Interviewer: What stands out first on this target?

Designer: A tryptophan, the only one in its sequence. It sits on a helix of the site, beside a strand that starts at the chain's first residue. The target is a zinc-dependent alcohol dehydrogenase from Leuconostoc mesenteroides, possibly one domain of it.

Interviewer: Here are the two starting sequences.
Target: MNLYKNCLFEIPEDVSFEEASMLDPIGNAYMAVAQRSNLLPGDNVVVFGAGTLGLGCVQMEKIMGAAEIIVVASSANEAVRFPVAKKFGATHCISYDKENVEEKILELVGENNIPIVYDCAGSPSLLKQSLNILRTNGQIIRVGMSFLPLNFSINDLSMKAIDLVGHMAYNTVSLKHVLTLLERKMFDAKSMITHILPLSDWQEGFELMKNRQGIKVILKYDE
Starting binder: SSESFEYVEKQIKKAKKRIRRLVKKFKRSKKRKVVAQVFFFYFDDDGNFPFEFSAAILVKRKR

Predicted structure:
Amino acid sequence: MNLYKNCLFEIPEDVSFEEASMLDPIGNAYMAVAQRSNLLPGDNVVVFGAGTLGLGCVQMEKIMGAAEIIVVASSANEAVRFPVAKKFGATHCISYDKENVEEKILELVGENNIPIVYDCAGSPSLLKQSLNILRTNGQIIRVGMSFLPLNFSINDLSMKAIDLVGHMAYNTVSLKHVLTLLERKMFDAKSMITHILPLSDWQEGFELMKNRQGIKVILKYDE
Amino acid sequence: SSESFEYVEKQIKKAKKRIRRLVKKFKRSKKRKVVAQVFFFYFDDDGNFPFEFSAAILVKRKR
């Protein structure tokens, strides 16, 4: 299945074309962190996934005053994506195929000290793990997508009074705020752009993303 | 090539068609500088989302 979205957005003179190409992933991250979640300054948070959505969330969490920002993804992300996560404000990066995620988070921040998980990966198993990671009254912000069935009882949410918050896209208000952050140099979109290719080279771009050697690949349409 | 590759190639052809429509819309407008977003998710044959990707198209008016 695929989903299409096409709009024309007027961009200010001070916002570069490279920065403007990031409006979609940054808009999603802004919506998830600033408008869907209950993040307060000083909160410790967990982010599942180190792609553009996860990295955008890391920056938004840092901007909004999160304390510990723990990124969880596979070890395939160690070479390129974890270093960028650290640059953006991640305090720890955990490879779930090398460490026990729940035990490591407990060691880092103690029990009941994660109010919010931002699920940018969409993995059913990571989503299930967030039930053990979250404190009571915590939130899961579901940014990533999967069509695989979930394998836990909805009662598991009730037992800890967990909010499962759906997330889809963004709106005009969130994009206006994103453009403001870019104009004021408060959001680093350029470090997320690893490759700029002509549209005719899309196969190279696809392979870079598949192998996690890229973060964001821009395909230019020059006419 | 594989079924996955054919799927991605088909999506790229659709994206090019959408870009042409957006460029026509831009040419009729008074706007000087726009970003056209063309965007799709790739899911593998088992319904997993192994990675995410999107395409953004930058369009500007010549002087």

Designer: So that tryptophan is Trp202. The other main surfaces are the target strands Met1 to Glu10 and Lys216 to Lys220. The binder is a helix followed by two strands. Structures and effects alike are computed: they come from a model's scoring of predicted interfaces, and no experiment has confirmed them.

Interviewer: The first round pairs Phe5→His, on the binder's helix, with Ser54→Trp, on its second strand. The start has no reliable predicted placement, so the old contacts are unknown. Are these substitutions likely to hurt the interaction with the target?

Designer: No, the predicted interaction stays about the same, and the start remains the running best. The new version has no trustworthy placement either, so the contacts can't explain the result.

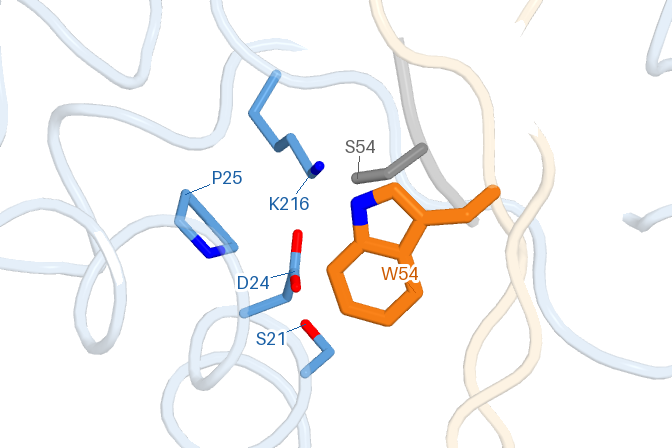
Ser54→Trp on the binder, with target residues Ser21, Asp24, Pro25 and Lys216; the old side chain is gray, the new one orange and the target blue. Only one of the repeated predictions is pictured each time, with dashes for its possible hydrogen bonds; some don't hold up in repeat predictions, and the text doesn't count them.

Interviewer: Next is Phe43→Trp, on the binder's first strand, again with no dependable view of what Phe43 touches. Do we lose affinity?

Designer: No, predicted affinity is kept, at about the same level. The running best is unchanged. This swaps one large aromatic for another, but without a reliable placement there is no contact to credit.

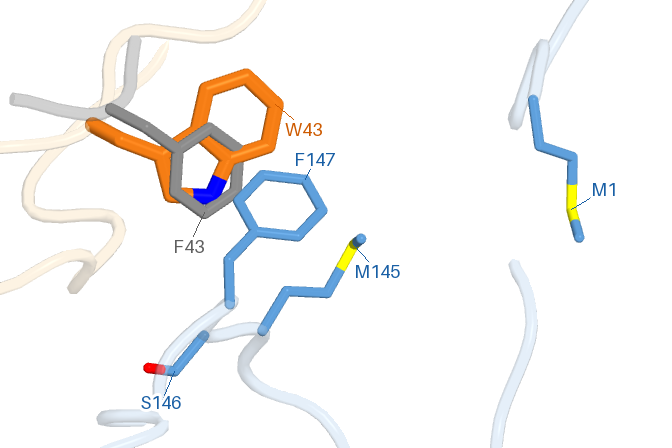
Phe43→Trp on the binder, with target residues Met1, Met145, Ser146 and Phe147.

Interviewer: Now Phe40→Leu, on the same strand, with the old contacts still unknown. Is it true that this leaves binding unaffected?

Designer: No, predicted binding rises, and Leu40 is carried forward. The model now places the binder with confidence, and Leu40 rests against the target's Tyr4. A smaller apolar side chain may suit this spot better, though with no earlier contacts to compare, that is tentative.

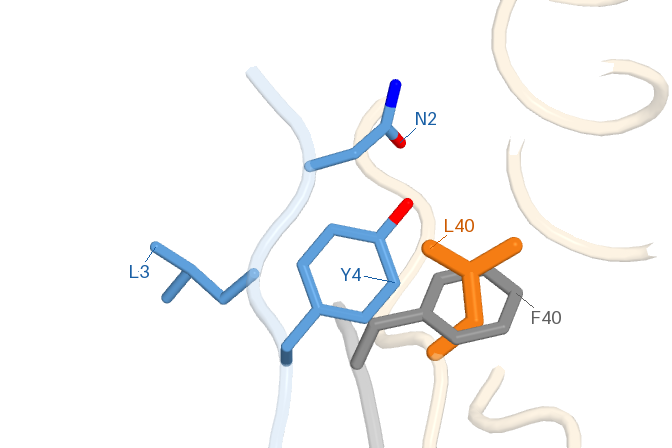
Phe40→Leu on the binder, with target residues Asn2, Leu3 and Tyr4.

Interviewer: The next round joins Val38→Pro and Phe43→Leu. Val38 only grazes the target's Tyr4, Lys5 and Asn6. Phe43 pairs backbone to backbone with the target's Met1 and packs against Met1, Leu3, Met145 and Phe147. Is the pair likely to hurt the interaction?

Designer: Yes, it is predicted to hurt it, so both residues revert. The confident placement is lost. Proline has no backbone N–H and often disturbs strands, while leucine gives up an aromatic ring, but the round cannot say which change matters.

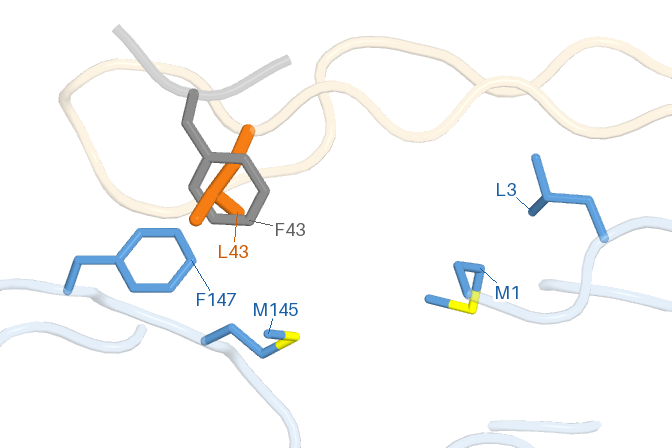
Phe43→Leu on the binder, with target residues Met1, Leu3, Met145 and Phe147.

Interviewer: Ile57→Thr is on the second strand, where Ile57 packs against the target's Tyr221. Do we lose affinity?

Designer: Yes, predicted affinity falls, and Ile57 stays. No reliable placement remains. Threonine is smaller and more polar, so it probably offers Tyr221 a poorer apolar partner.

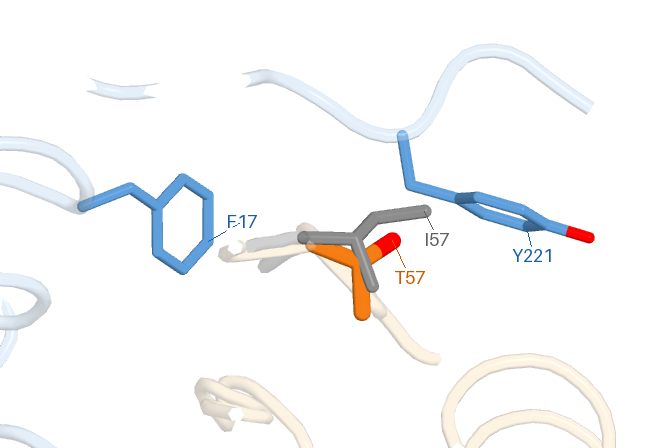
Ile57→Thr on the binder, with target residues Phe17 and Tyr221.

Interviewer: Asn48→Gln lengthens a side chain at the start of that strand by one carbon. Asn48 has only slight contact with the target's Leu148. Would binding be unaffected?

Designer: No, predicted binding drops sharply, and Asn48 is kept. The confident placement disappears. So slight a contact doesn't explain so large a loss, and the cause stays open.

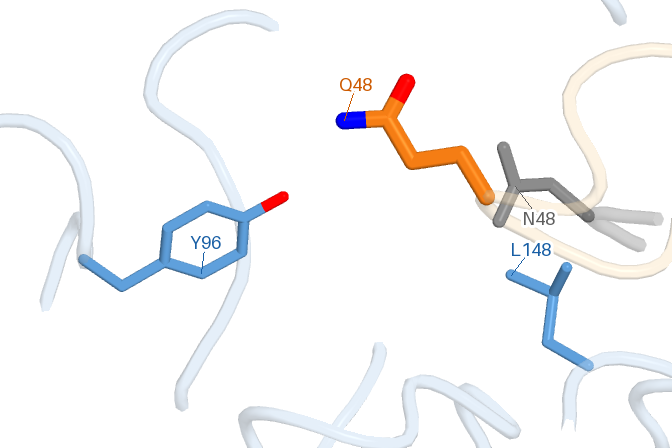
Asn48→Gln on the binder, with target residues Tyr96 and Leu148.

Interviewer: Phe39→Thr is on the first strand. Phe39 shares a backbone-backbone hydrogen bond with the target's Lys5 and packs against Lys5, Cys7 and Asp24. Is the substitution likely to hurt the interaction?

Designer: No, the predicted interaction stays about the same, and the running best keeps Phe39. Thr39 loses the packing but holds the backbone bond to Lys5. Elsewhere, the binder's Phe41 gains contact with Tyr4, while its Lys33 loses a side-chain hydrogen bond to Val15's backbone. The surviving backbone pairing may matter more here than a large ring.

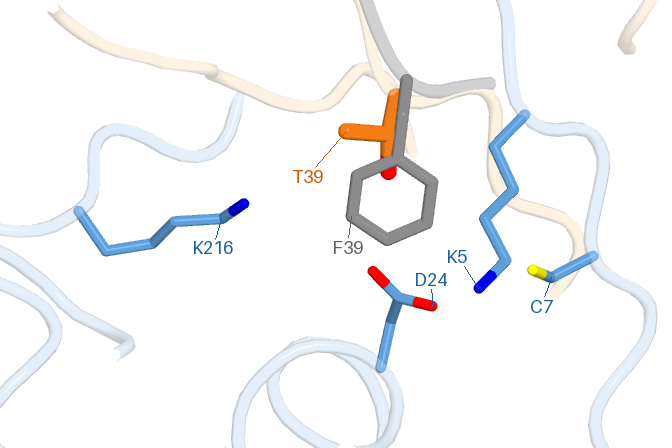
Phe39→Thr on the binder, with target residues Lys5, Cys7, Asp24 and Lys216.

Interviewer: Two positions along, Phe41→Ile. Phe41 pairs backbone to backbone with the target's Leu3 and packs on it too. Do we lose affinity?

Designer: Yes, predicted affinity falls, so Phe41 stays. The model no longer places the binder confidently. Isoleucine is still apolar, so the loss may reflect the missing size and aromatic ring.

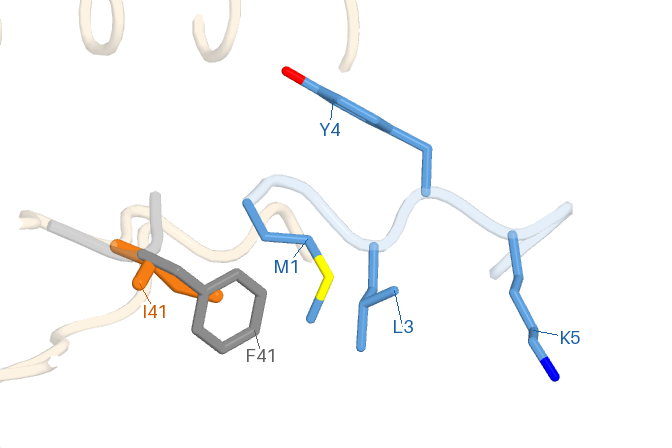
Phe41→Ile on the binder, with target residues Met1, Leu3, Tyr4 and Lys5.

Interviewer: This round combines Leu22→Phe on the helix with Lys33→Leu on the first strand. Leu22 packs on the target's Asn6 and Leu8. Lys33 pairs with Ile11 through the backbone, packs on Ile11 and Glu13, and its side chain hydrogen-bonds to the backbones of Pro12, Glu13 and Val15. Is binding unaffected?

Designer: No, predicted binding drops by a wide margin, and both old residues return. No dependable placement survives. Leucine's side chain cannot form the hydrogen bonds Lys33 makes, which is a plausible cause, but Leu22→Phe could share the blame.

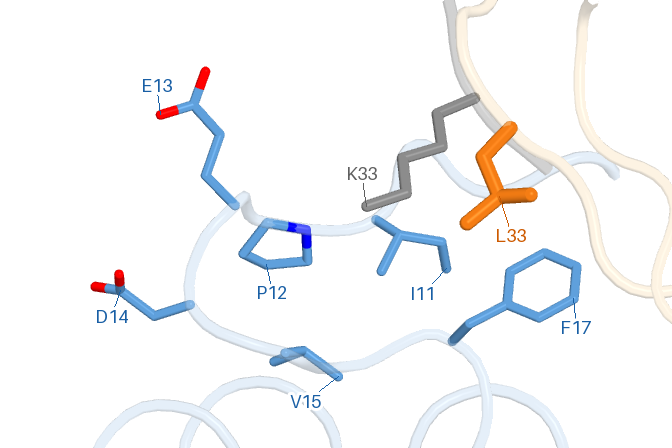
Lys33→Leu on the binder, with target residues Ile11, Pro12, Glu13, Asp14, Val15 and Phe17.

Interviewer: Lys25→Leu is near the end of the helix, where Lys25 packs along the target's Leu8. Is it likely to hurt the interaction?

Designer: Yes, it is predicted to hurt it, and Lys25 remains. Leu25 makes only faint contact with Leu8, and the neighboring Phe26 of the binder loses its own contact there. Leucine is apolar but shorter, so reach may count more than greasiness at this spot.

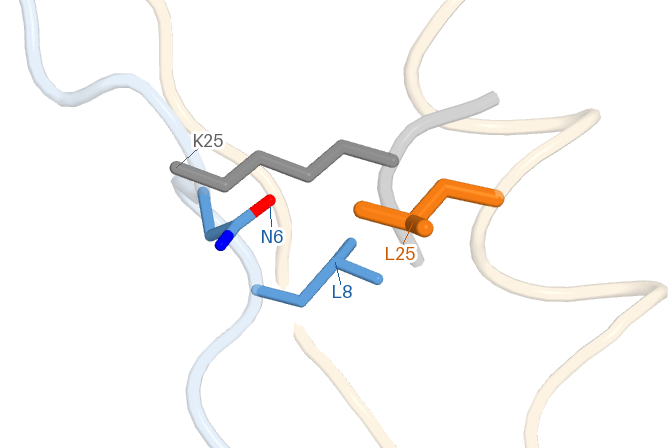
Lys25→Leu on the binder, with target residues Asn6 and Leu8.

Interviewer: On the second strand, Phe53→Met. Phe53 packs against the target's Phe206 and Leu219. Do we lose affinity?

Designer: No, predicted affinity is kept, roughly level, and the running best retains Phe53. Met53 still covers Phe206 and Leu219 and adds Gly205 and Val217, while Lys33 loses side-chain bonds to the backbones of Glu13 and Val15. Both side chains are large and apolar, which probably explains the tolerance.

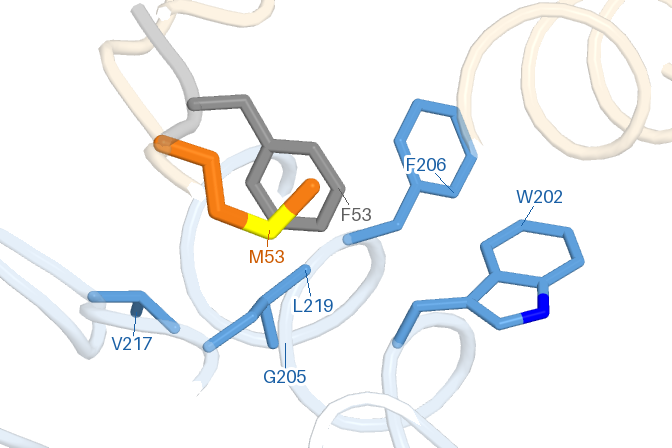
Phe53→Met on the binder, with target residues Trp202, Gly205, Phe206, Val217 and Leu219.

Interviewer: Ala55→Ile is also on that strand. Ala55 lightly brushes the target's Leu199 and Leu219. Is binding unaffected?

Designer: No, predicted binding rises, and Ile55 joins the running best. It packs firmly on both leucines. The binder's Tyr7 and Gln11 gain hydrogen bonds to Asn2, though Lys16 loses Tyr221, Tyr42 loses Phe206 and Lys33 loses a bond to Val15's backbone. The extra apolar bulk likely fills space that alanine leaves between the leucines.

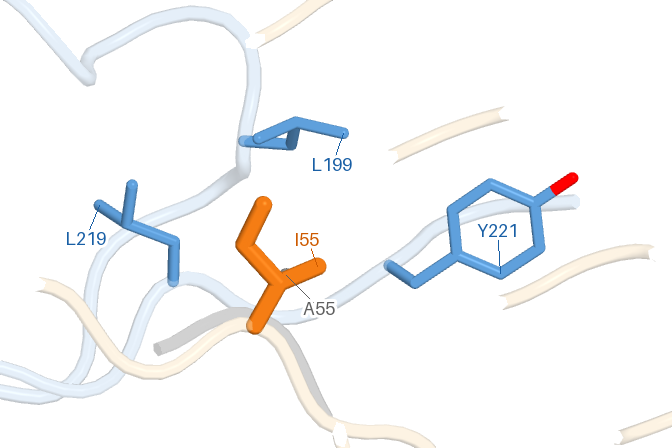
Ala55→Ile on the binder, with target residues Leu199, Leu219 and Tyr221.

Interviewer: The next round makes Lys33→Arg and Pro50→Val together. In the running best, Lys33 pairs with Ile11 through the backbone and packs on it. Pro50 scarcely meets the target's Arg212. Is the pair likely to hurt the interaction?

Designer: No, it is predicted to help, and both substitutions are carried forward. Arg33 keeps the Ile11 pairing, packs on Glu13 as well, and its side chain hydrogen-bonds to the backbones of Pro12 and Val15. Val50's backbone bonds to Arg212, and the binder's Lys27 gains a salt bridge with Glu223. Arginine keeps the positive charge and has more hydrogen-bonding groups, but the gain can't be divided between the two.

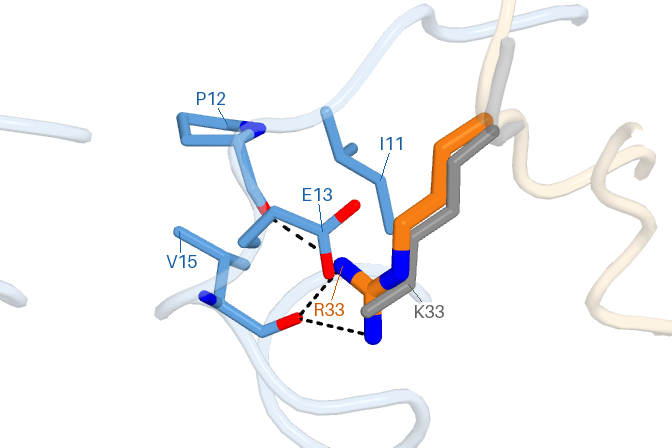
Lys33→Arg on the binder, with target residues Ile11, Pro12, Glu13 and Val15.

Interviewer: Another pair on the first strand: Val34→Ser and Phe39→Ile. Val34 packs on the target's Leu8, Phe9 and Glu10. Phe39 still bonds to Lys5 through the backbone and packs on Lys5, Cys7 and Asp24. Do we lose affinity?

Designer: No, predicted affinity is gained, and both go into the running best. Ser34 touches its surroundings only weakly. Ile39 keeps the Lys5 backbone bond and its packing on Asp24. Other binder residues shift: Arg18 gains Asn6, Phe26 gains Leu8 and Val35 gains Phe17, while Tyr7 loses Met1, Leu40 loses Asn2 and Phe53 loses Gly205. Those gains may outweigh the losses, but neither substitution can be credited alone.

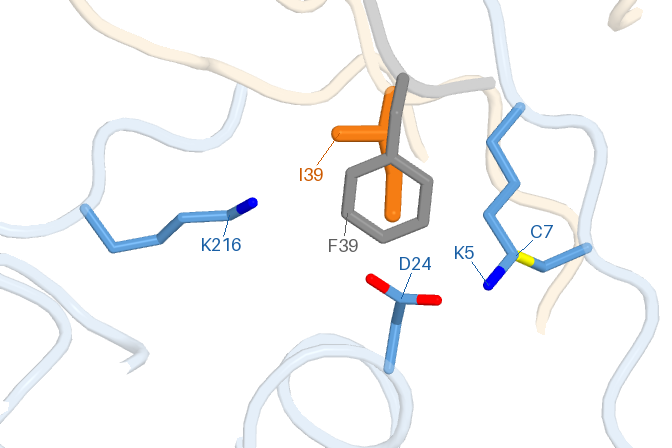
Phe39→Ile on the binder, with target residues Lys5, Cys7, Asp24 and Lys216.

Interviewer: Back to the helix for Phe5→Tyr. Phe5 packs on the target's Trp202 and Gln203. Is binding unaffected?

Designer: Yes, essentially unaffected in the prediction, so Phe5 stays. Tyr5 keeps both contacts, reaches Phe206 and Glu207, and hydrogen-bonds to Glu207. Tyr42 loses Asn2. The ring is preserved, and the added polar contact brings no clear predicted benefit.

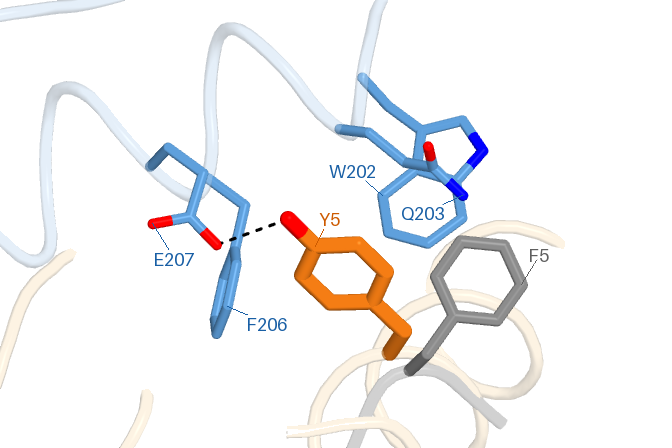
Phe5→Tyr on the binder, with target residues Trp202, Gln203, Phe206 and Glu207.

Interviewer: Lys14→Glu reverses a charge on the helix, where Lys14 packs on the target's Tyr4. Is it likely to hurt the interaction?

Designer: No, the predicted interaction stays about the same, and Lys14 is retained. Glu14 still packs on Tyr4. Leu22 gains Cys7 and Ser34 packs more closely on Leu8, but Gln11 loses its backbone bond to Tyr4. Contact with an uncharged tyrosine may simply not depend much on the sign of the charge.

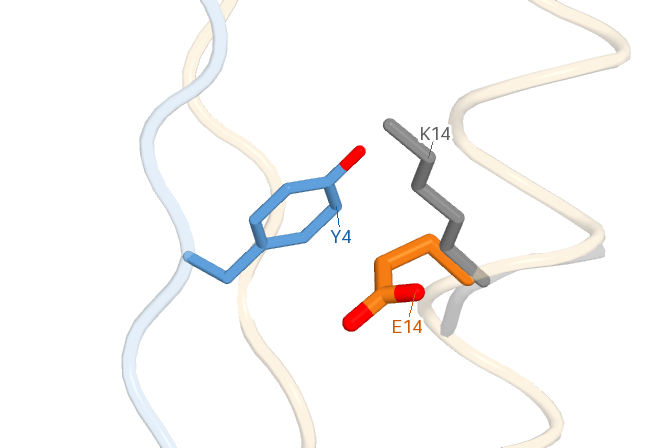
Lys14→Glu on the binder, with target residue Tyr4.

Interviewer: Tyr42→Phe removes one hydroxyl from the first strand. Tyr42 packs on the target's Asn2. Do we lose affinity?

Designer: No, predicted affinity is kept at about the same level, and Tyr42 stays. Phe42 packs on Asn2 just as before. Ala15 gains Tyr4, while Phe51 loses Lys210 and Glu52 loses its hydrogen bond to Thr52. The hydroxyl made no noted contact, which fits the small effect.

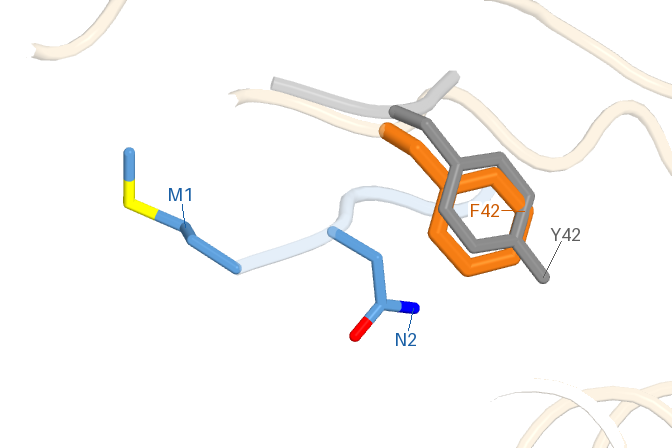
Tyr42→Phe on the binder, with target residues Met1 and Asn2.

Interviewer: Which design stands as the overall best?

Designer: The one from the round with Val34→Ser and Phe39→Ile. It also carries Phe40→Leu, Ala55→Ile, Lys33→Arg and Pro50→Val, and is predicted to be far better than the start.
Overall best binder: SSESFEYVEKQIKKAKKRIRRLVKKFKRSKKRRSVAQVILFYFDDDGNFVFEFSIAILVKRKR

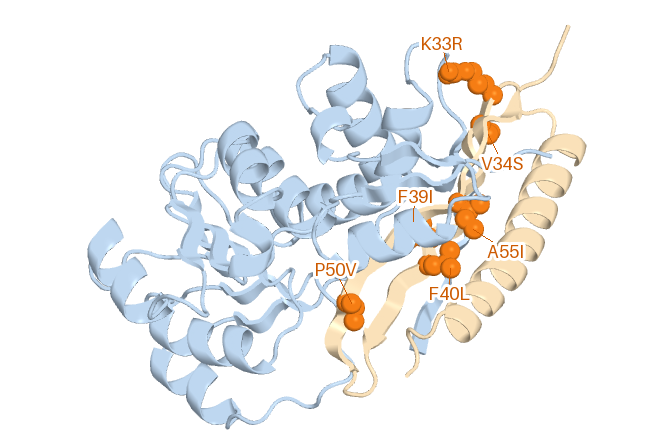
The whole final complex, with the target pale blue, the binder pale orange and the side chains that differ from the start shown as orange spheres.

Interviewer: So what does this target want from a binder?

Designer: The predictions favor a strand laid along the target's Met1 to Ile11, with binder positions 33, 35, 37, 39, 41 and 43 pairing through their backbones. Position 41 favors phenylalanine over isoleucine. Position 39 tolerates phenylalanine or threonine, and isoleucine appears in the best design. Position 33 seems to want a long, positively charged side chain that can bond to the loop's backbone, though both its tests came with partners.

The second strand favors apolar side chains: isoleucine at 55 against Leu199 and Leu219, isoleucine at 57 against Tyr221, and phenylalanine or methionine at 53. On the helix, an aromatic at 5 suits Trp202, and lysine at 25 suits Leu8 better than leucine does.

As for what to avoid, the predictions disfavor threonine at 57 and, for reasons unknown, glutamine at 48. Be wary of leucine at 33, and of proline at 38 combined with leucine at 43, since those losses came from paired substitutions.